Researcher: The target is a MaoC-like domain-containing protein from Gammaproteobacteria.

Target sequence: MAPNKPRLEQAVTLSQQDFDRFAEISGDHNPIHVDPQYASVTRFGATVSHGMLLFSHLRALIARSWPGATLSMQELMFPAPAYADEALTVIVEARQPDDLFTTRVVKADGSVCLEGRARIHIAEENTP

Starting binder: MKKWIYFEFEGDYIYISVGNQEIKVKKKEPPREIYAKIVKFFKKNGVESFDFKDDGNLYLSEQ

The predicted pose of the binder on its target:
Amino acid sequence: MAPNKPRLEQAVTLSQQDFDRFAEISGDHNPIHVDPQYASVTRFGATVSHGMLLFSHLRALIARSWPGATLSMQELMFPAPAYADEALTVIVEARQPDDLFTTRVVKADGSVCLEGRARIHIAEENTP
Amino acid sequence: MKKWIYFEFEGDYIYISVGNQEIKVKKKEPPREIYAKIVKFFKKNGVESFDFKDDGNLYLSEQ
């Protein structure tokens, strides 16, 4: 990978309050996301993030880093759950061709909560 | 079993697909309704990064 290819990283920690607010915004009140007592007796053991909440942080990083950029395609998979108060890293990394990027959200231990690729069209006037 | 989800953002629509199934939602719909359609589509199609098919009663019955 050439040294001048774009790479974005952002540390994120999501709280139970973030899960609850996303449930209100999205209408997805599945108790696995919003009811710690319910979640504690599932195989997860605690509440987990909505997958779409993780994707929203990915999209926010892209929009903040490249104002005016357009996203034309995104592939997603959610291999592992993200728990409240875990240290997460959102990563966007350029691939071939130049408008294709790998996108991930990873835990401190290296496990992956969001994986996929995005086609991002960065406007010329946004390049530094 | 984990599945790939594909989003295409084109014109006034978002196209979402899993396997051989696809839905189309209008970008101008209220965000809550867009998300509700997506979540329903994920649940119907077994998007299982954290088992969307489980609910409180079903989760306990799987043990």
């Amino acid at each position: 990978m050439a040294p001048n290819k774009p790479r974005l990283e952002q540390a994120v920690t999501l709280s139970q309050q973030d899960f609850d607010r996303f449930a209100e915004i999205s209408g997805d009140h599945n108790p696995i996301h919003v009811d710690p007592q319910y979640a504690s007796v599932t195989r997860f053991g605690a509440t987990v993030s909505h997958g779409m909440l993780l994707f929203s942080h990915l999209r926010a990083l892209i929009a903040r880093s490249w104002p005016g950029a357009t996203l034309s395609m995104q592939e997603l998979m959610f291999p592992a759950p993200a728990y409240a108060d875990e240290a997460l890293t959102v990563i966007v990394e350029a691939r071939q061709p130049d408008d294709l990027f790998t996108t991930r959200v990873v835990k401190a231990d290296g496990s992956v909560c969001l994986e996929g690729r995005a086609r991002i069209h960065i406007a010329e006037e946004n390049t530094p | 079993m984990k599945k790939w989800i594909y989003f295409e953002f084109e014109g006034d629509y978002i196209y979402i697909s899993v396997g051989n199934q696809e839905i189309k939602v209008k970008k101008k719909e209220p965000p809550r309704e867009i998300y509700a359609k997506i979540v329903k589509f994920f649940k119907k199609n077994g998007v299982e990064s954290f088992d969307f098919k489980d609910d409180g009663n079903l989760y306990l019955s799987e043990q």

Modeller: All the structures and binding outcomes here are computed, and none is measured.

Researcher: How would you describe the impact of the binder edits p.Phe9Tyr + p.Asp54Tyr on binding?

Modeller: Strongly negative, the predictions say. In the starting design, our reference, strand residue Phe9 lies against target Leu71 and Ser72, while loop residue Asp54 grazes target Arg43. The mutant cannot be placed reliably, and neither edit can be singled out.

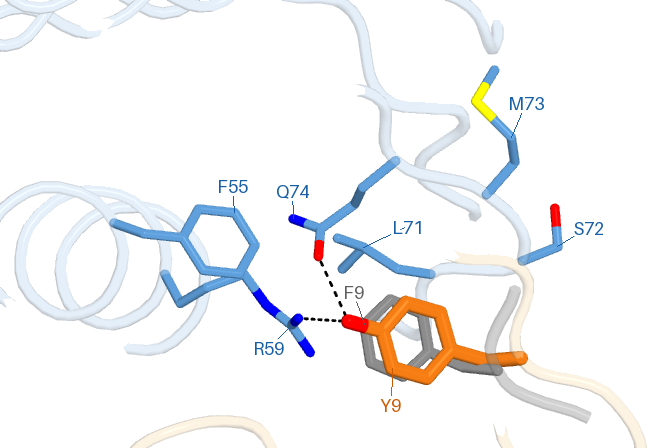
Binder p.Phe9Tyr, with the old side chain gray, the new one orange, and target residues including Leu71 and Ser72 blue. These views use one predicted model apiece and draw its polar contacts as dashes; the text follows the consensus of the predictions, so the two can differ.

Researcher: Is binding enhanced by p.Glu8Tyr + p.Arg32Thr?

Modeller: No, predicted binding is diminished. The binder's strand residue Glu8 only brushes target Ser72, while its helix residue Arg32 hydrogen-bonds to the backbone of target Glu24. Threonine may be too short for that bond, but the mutant's placement is uncertain.

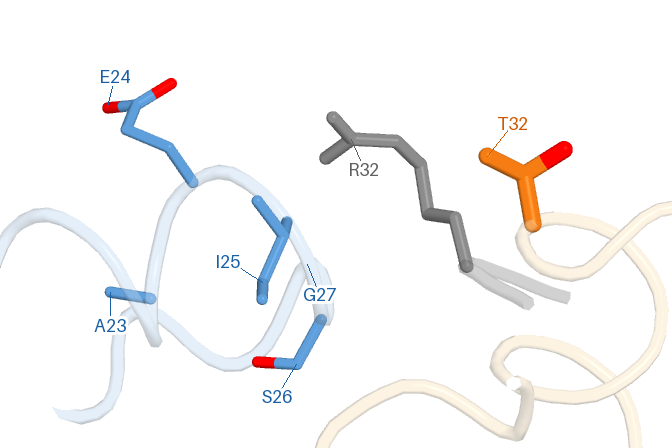
Binder p.Arg32Thr beside target Ala23 through Gly27.

Researcher: Is binding lost with p.Tyr35Phe?

Modeller: No, it's predicted to be preserved. Without its hydroxyl, this helix ring still meets target Phe22, Ser26 and Met52, though no longer Ile25, and binder Phe9 picks up target Met73. The hydroxyl seems dispensable, but the reference stays unchanged.

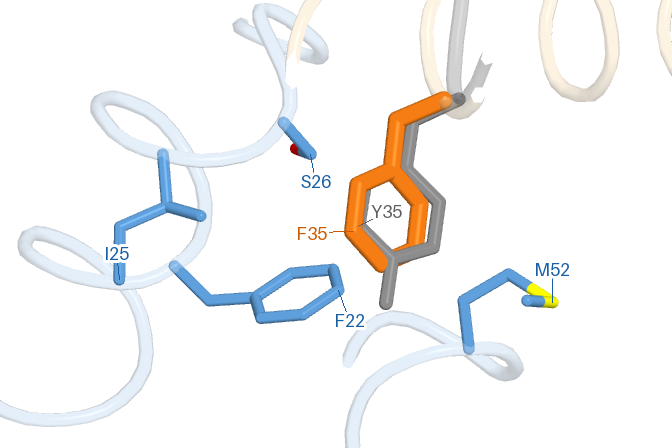
Binder p.Tyr35Phe with target Phe22, Ile25, Ser26 and Met52.

Researcher: Does p.Phe7Asp + p.Ala36Leu strengthen or weaken the complex?

Modeller: It greatly weakens the modelled complex, leaving no dependable pose. Binder Phe7 pairs its strand backbone with target Gln74 and nestles against target Met52, Phe55 and Leu76. A charge probably suits that greasy patch poorly, though enlarging helix residue Ala36 near target Ser26 could also hurt.

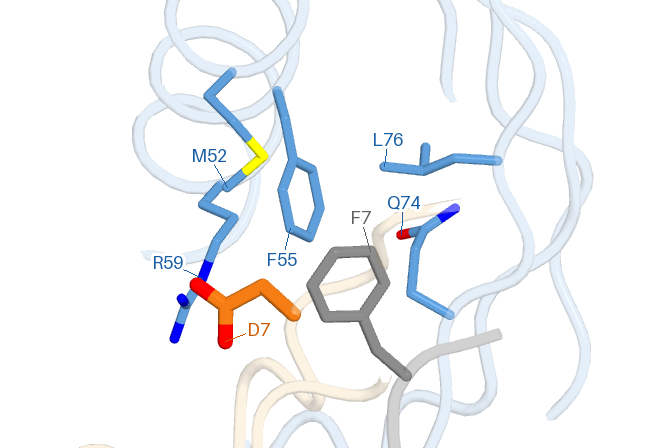
Binder p.Phe7Asp, superimposed on the reference pose, with target Met52, Phe55 and Leu76.

Researcher: What is the impact of p.Phe9Leu + p.Phe52His?

Modeller: Negative for predicted binding. Leu9 keeps the contacts with target Leu71 and Ser72, backbone hydrogen bond included. Binder loop position 52, previously without a stable contact, now grazes target Arg43, and binder Tyr35 loses target Ser26. These small differences don't clearly explain the decline.

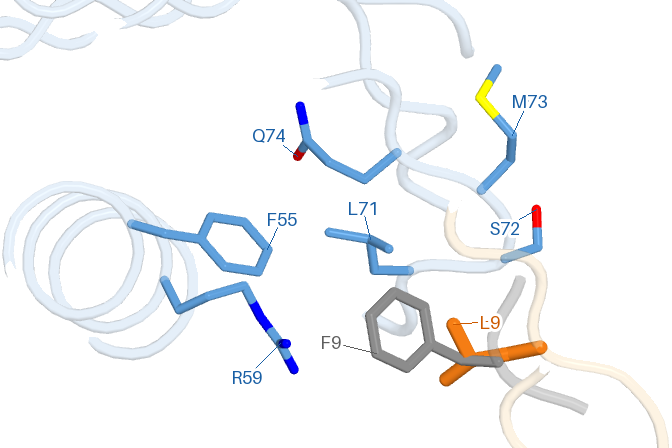
Binder p.Phe9Leu with target Phe55, Leu71 and Ser72.

Researcher: Does p.Asp54Pro enhance binding?

Modeller: No, it's expected to diminish it. The loop's faint contact with target Arg43 disappears and the binder shifts, parting its Phe42 from target Met52 and its Phe50 from target His33. Proline's rigidity may distort the loop.

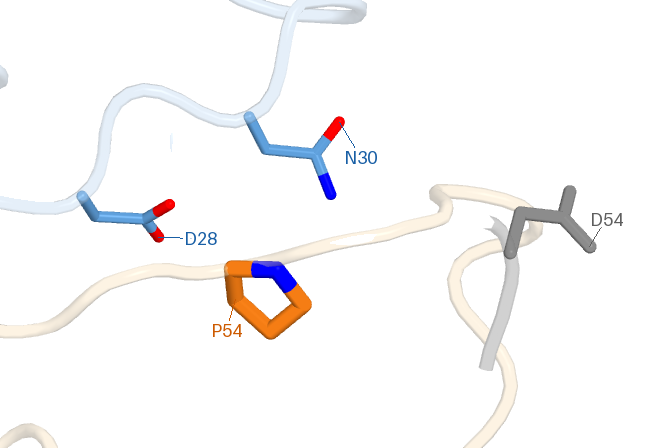
Binder p.Asp54Pro with target Asp28 and Asn30, the reference overlaid on the mutant's pose.

Researcher: Is binding lost with p.Lys2Asn + p.Phe52Tyr?

Modeller: No, a gain is predicted, making this the reference. Loop position 2 keeps target Met77 but releases Pro79, and position 52 has no lasting contact before or after. Binder Lys43 gains a salt bridge to target Asp28, which may help, though neither edit can take sole credit.

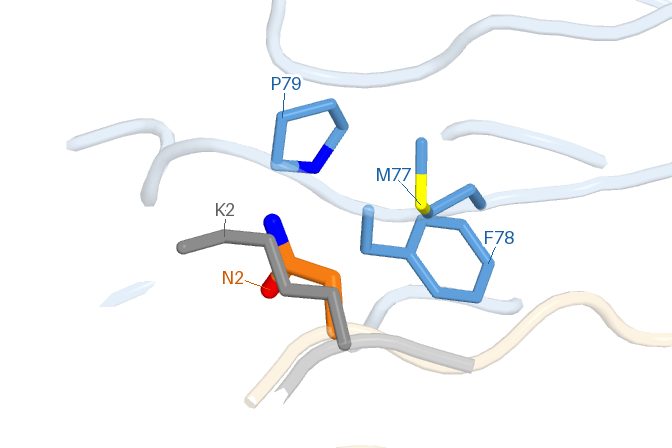
Binder p.Lys2Asn with target Met77, Phe78 and Pro79.

Researcher: Does p.Ile5Tyr strengthen or weaken the complex?

Modeller: It weakens it sharply in the predictions. Strand residue Ile5 hydrogen-bonds backbone to backbone with target Leu76 and rests against target Leu76 and Phe78. Tyrosine may be too bulky there, although no trustworthy pose emerges to show it.

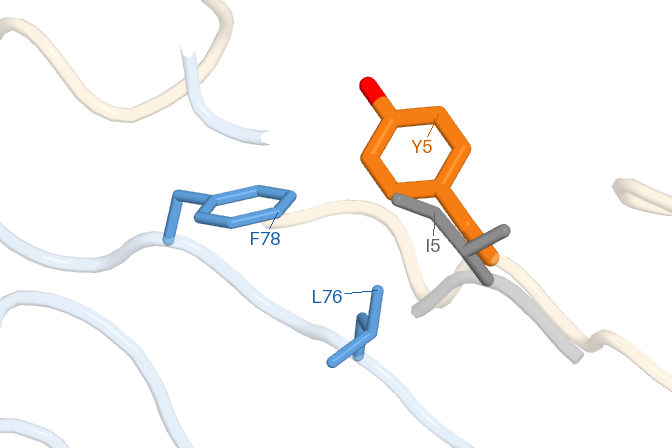
Binder p.Ile5Tyr with target Leu76 and Phe78.

Researcher: How does p.Phe7Tyr + p.Glu48Lys affect binding?

Modeller: Very negatively, as modelled, with no convincing placement. Loop residue Glu48 sits near the like-charged target Asp28, so lysine looks helpful on paper. Adding a hydroxyl to binder Phe7, beside target Phe55 and Leu76, seems the likelier problem.

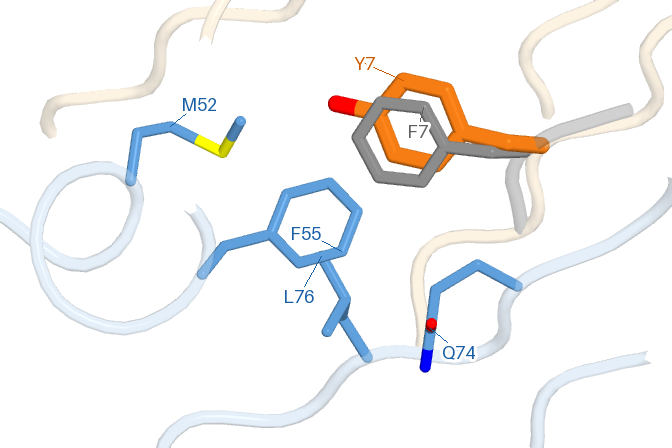
Binder p.Phe7Tyr with target Met52, Phe55, Gln74 and Leu76.

Researcher: Is binding enhanced by p.Phe7Tyr + p.Phe50Arg?

Modeller: No, computed binding is greatly diminished, and the pose is unresolved. Besides adding that hydroxyl, this mutant swaps a loop ring lying against target His33, Phe44 and Val48 for a charged chain. Either edit could spoil nonpolar packing.

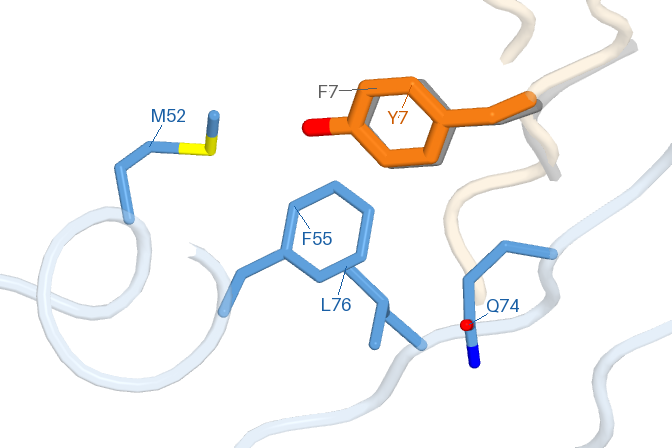
Binder p.Phe7Tyr amid target Met52, Phe55, Gln74 and Leu76.

Researcher: Is binding lost with p.Arg32Lys?

Modeller: No, it's expected to hold about level. Lysine, also long and positive, retains the hydrogen bond to target Glu24's backbone and adds contact with Gly27, while binder Lys43 loses its salt bridge. The reference keeps arginine.

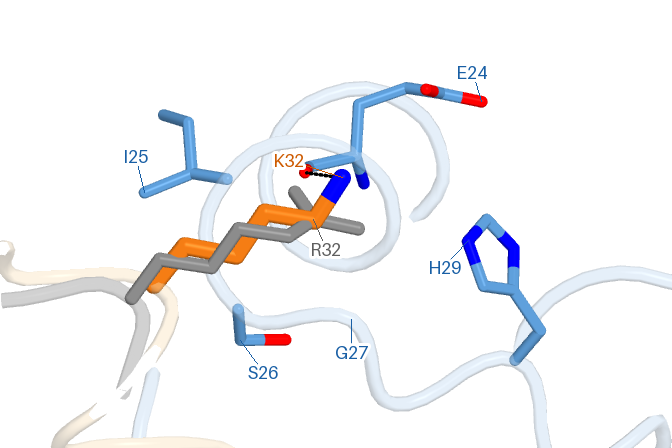
Binder p.Arg32Lys with target Glu24 through Gly27.

Researcher: Does p.Val39Arg strengthen or weaken the complex?

Modeller: It strengthens the predicted complex and joins the reference. Both side chains touch target Asp28 from the helix, but arginine complements its charge. The binder shifts: its Arg32 reaches target Gly27, and target Asp28 loses both the Lys43 bridge and its repulsive neighbour, binder Glu48. Better charge matching plausibly explains the gain.

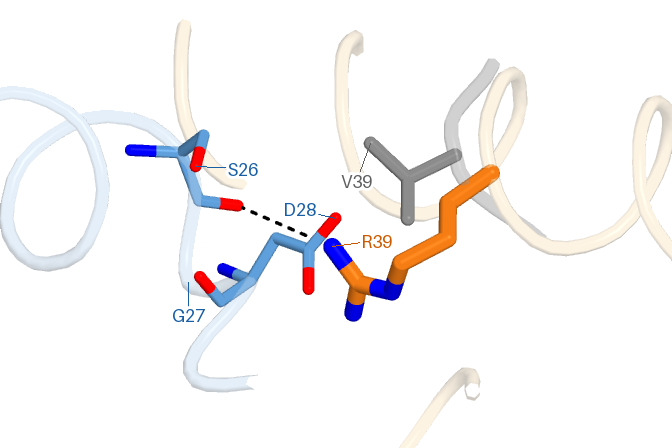
Binder p.Val39Arg with target Ser26, Gly27 and Asp28.

Researcher: How would you describe the impact of p.Ile5Val + p.Arg32Lys?

Modeller: Strongly positive for predicted binding, so both enter the reference. The smaller Val5 keeps its backbone bond and leans on target Leu76 instead of Phe78. Lys32 retains target Glu24 and Gly27, adding Ile25 and Ser26. As the binder resettles, its Arg39 forms a salt bridge with target Asp28, its Val47 meets target Phe78 and its Ser49 meets target Phe44, though its Phe7 leaves target Phe55. Lysine alone is neutral in an earlier reference, which points to valine or the combination.

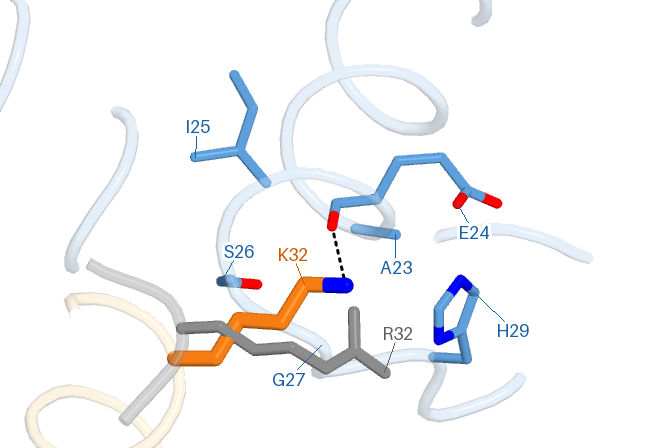
Binder p.Arg32Lys with target Ala23 through Gly27 and His29.

Researcher: Is binding enhanced by p.Val5Ile + p.Tyr35Phe?

Modeller: No, a large drop is predicted. Ile5 turns from target Leu76 back to Phe78, while Phe35 retains target Phe22, Ser26 and Met52. The binder moves, breaking its Arg39 salt bridge and lifting its Ile38 and Phe42 off target Met52. Since p.Tyr35Phe is tolerated in the starting design, isoleucine's extra carbon is the likelier cause.

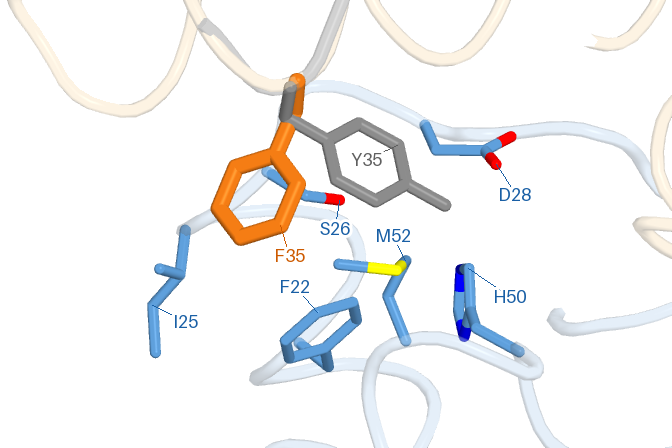
Binder p.Tyr35Phe with target Phe22, Ser26 and Met52.

Researcher: Is binding lost with p.Phe50Gly?

Modeller: Yes, modelled binding declines steeply. The ring touches target Ile32, His33, Phe44 and Val48, and glycine holds none of them. The pose changes, costing the binder its Arg39 salt bridge, Val5's packing against target Leu76 and Phe9's against target Arg59. The ring appears to anchor the loop.

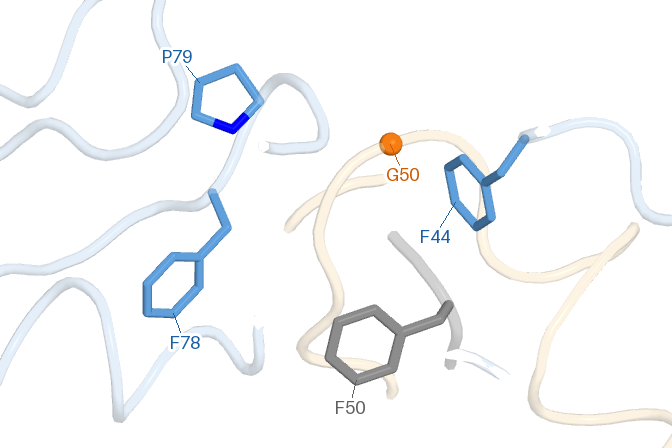
Binder p.Phe50Gly with target Phe44, Phe78 and Pro79, the reference overlaid on the mutant's pose.

Researcher: Does p.Phe7Asn + p.Phe42Gly strengthen or weaken the complex?

Modeller: It's predicted to weaken it severely, with no credible docking. Both rings, from strand and helix, cover target Met52, and Phe7 also meets target Leu76. Their removal probably strips away hydrophobic packing, and glycine may loosen the helix.

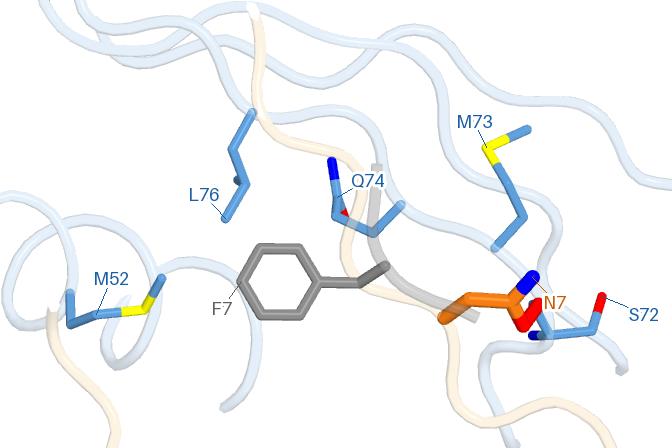
Binder p.Phe7Asn with target Met52, Gln74 and Leu76.

Researcher: Which design comes out best overall?

Modeller: The one carrying p.Lys2Asn + p.Ile5Val + p.Arg32Lys + p.Val39Arg + p.Phe52Tyr, predicted to bind far better than the start.

Its sequence: MNKWVYFEFEGDYIYISVGNQEIKVKKKEPPKEIYAKIRKFFKKNGVESFDYKDDGNLYLSEQ

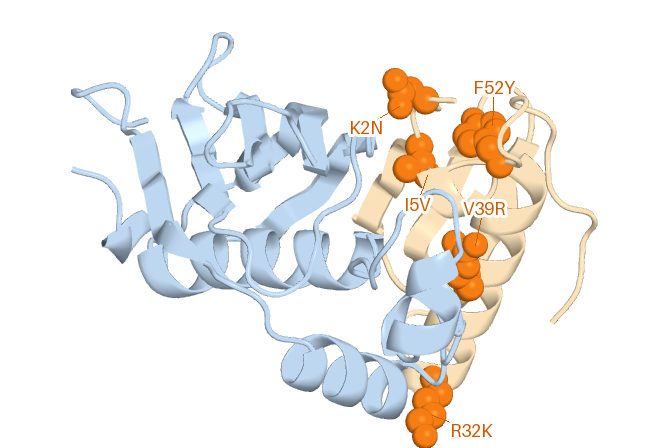
The whole final complex, target pale blue and binder pale orange, with side chains that differ from the start as orange spheres.

Researcher: What does this target want from a binder?

Modeller: The predictions favor a strand whose positions 5, 7 and 9 pair with the backbone of target Leu76, Gln74 and Ser72. They prefer compact valine at 5 and, apparently, phenylalanine at 7 and 9, though those two are never edited alone. Binder Trp4 also makes broad contact but is untested.

On the helix, they favor a long positive side chain at 32 for target Glu24's backbone, an aromatic ring at 35, arginine at 39 facing target Asp28, and nonpolar residues at 38 and 42 over target Met52. In the loop, they favor phenylalanine at 50 against target His33 and Phe44, and aspartate at 54, which forms a salt bridge with target Arg43 in the final model.

They argue against bulk at 5, glycine at 50, proline at 54 and, probably, polar or charged groups at 7.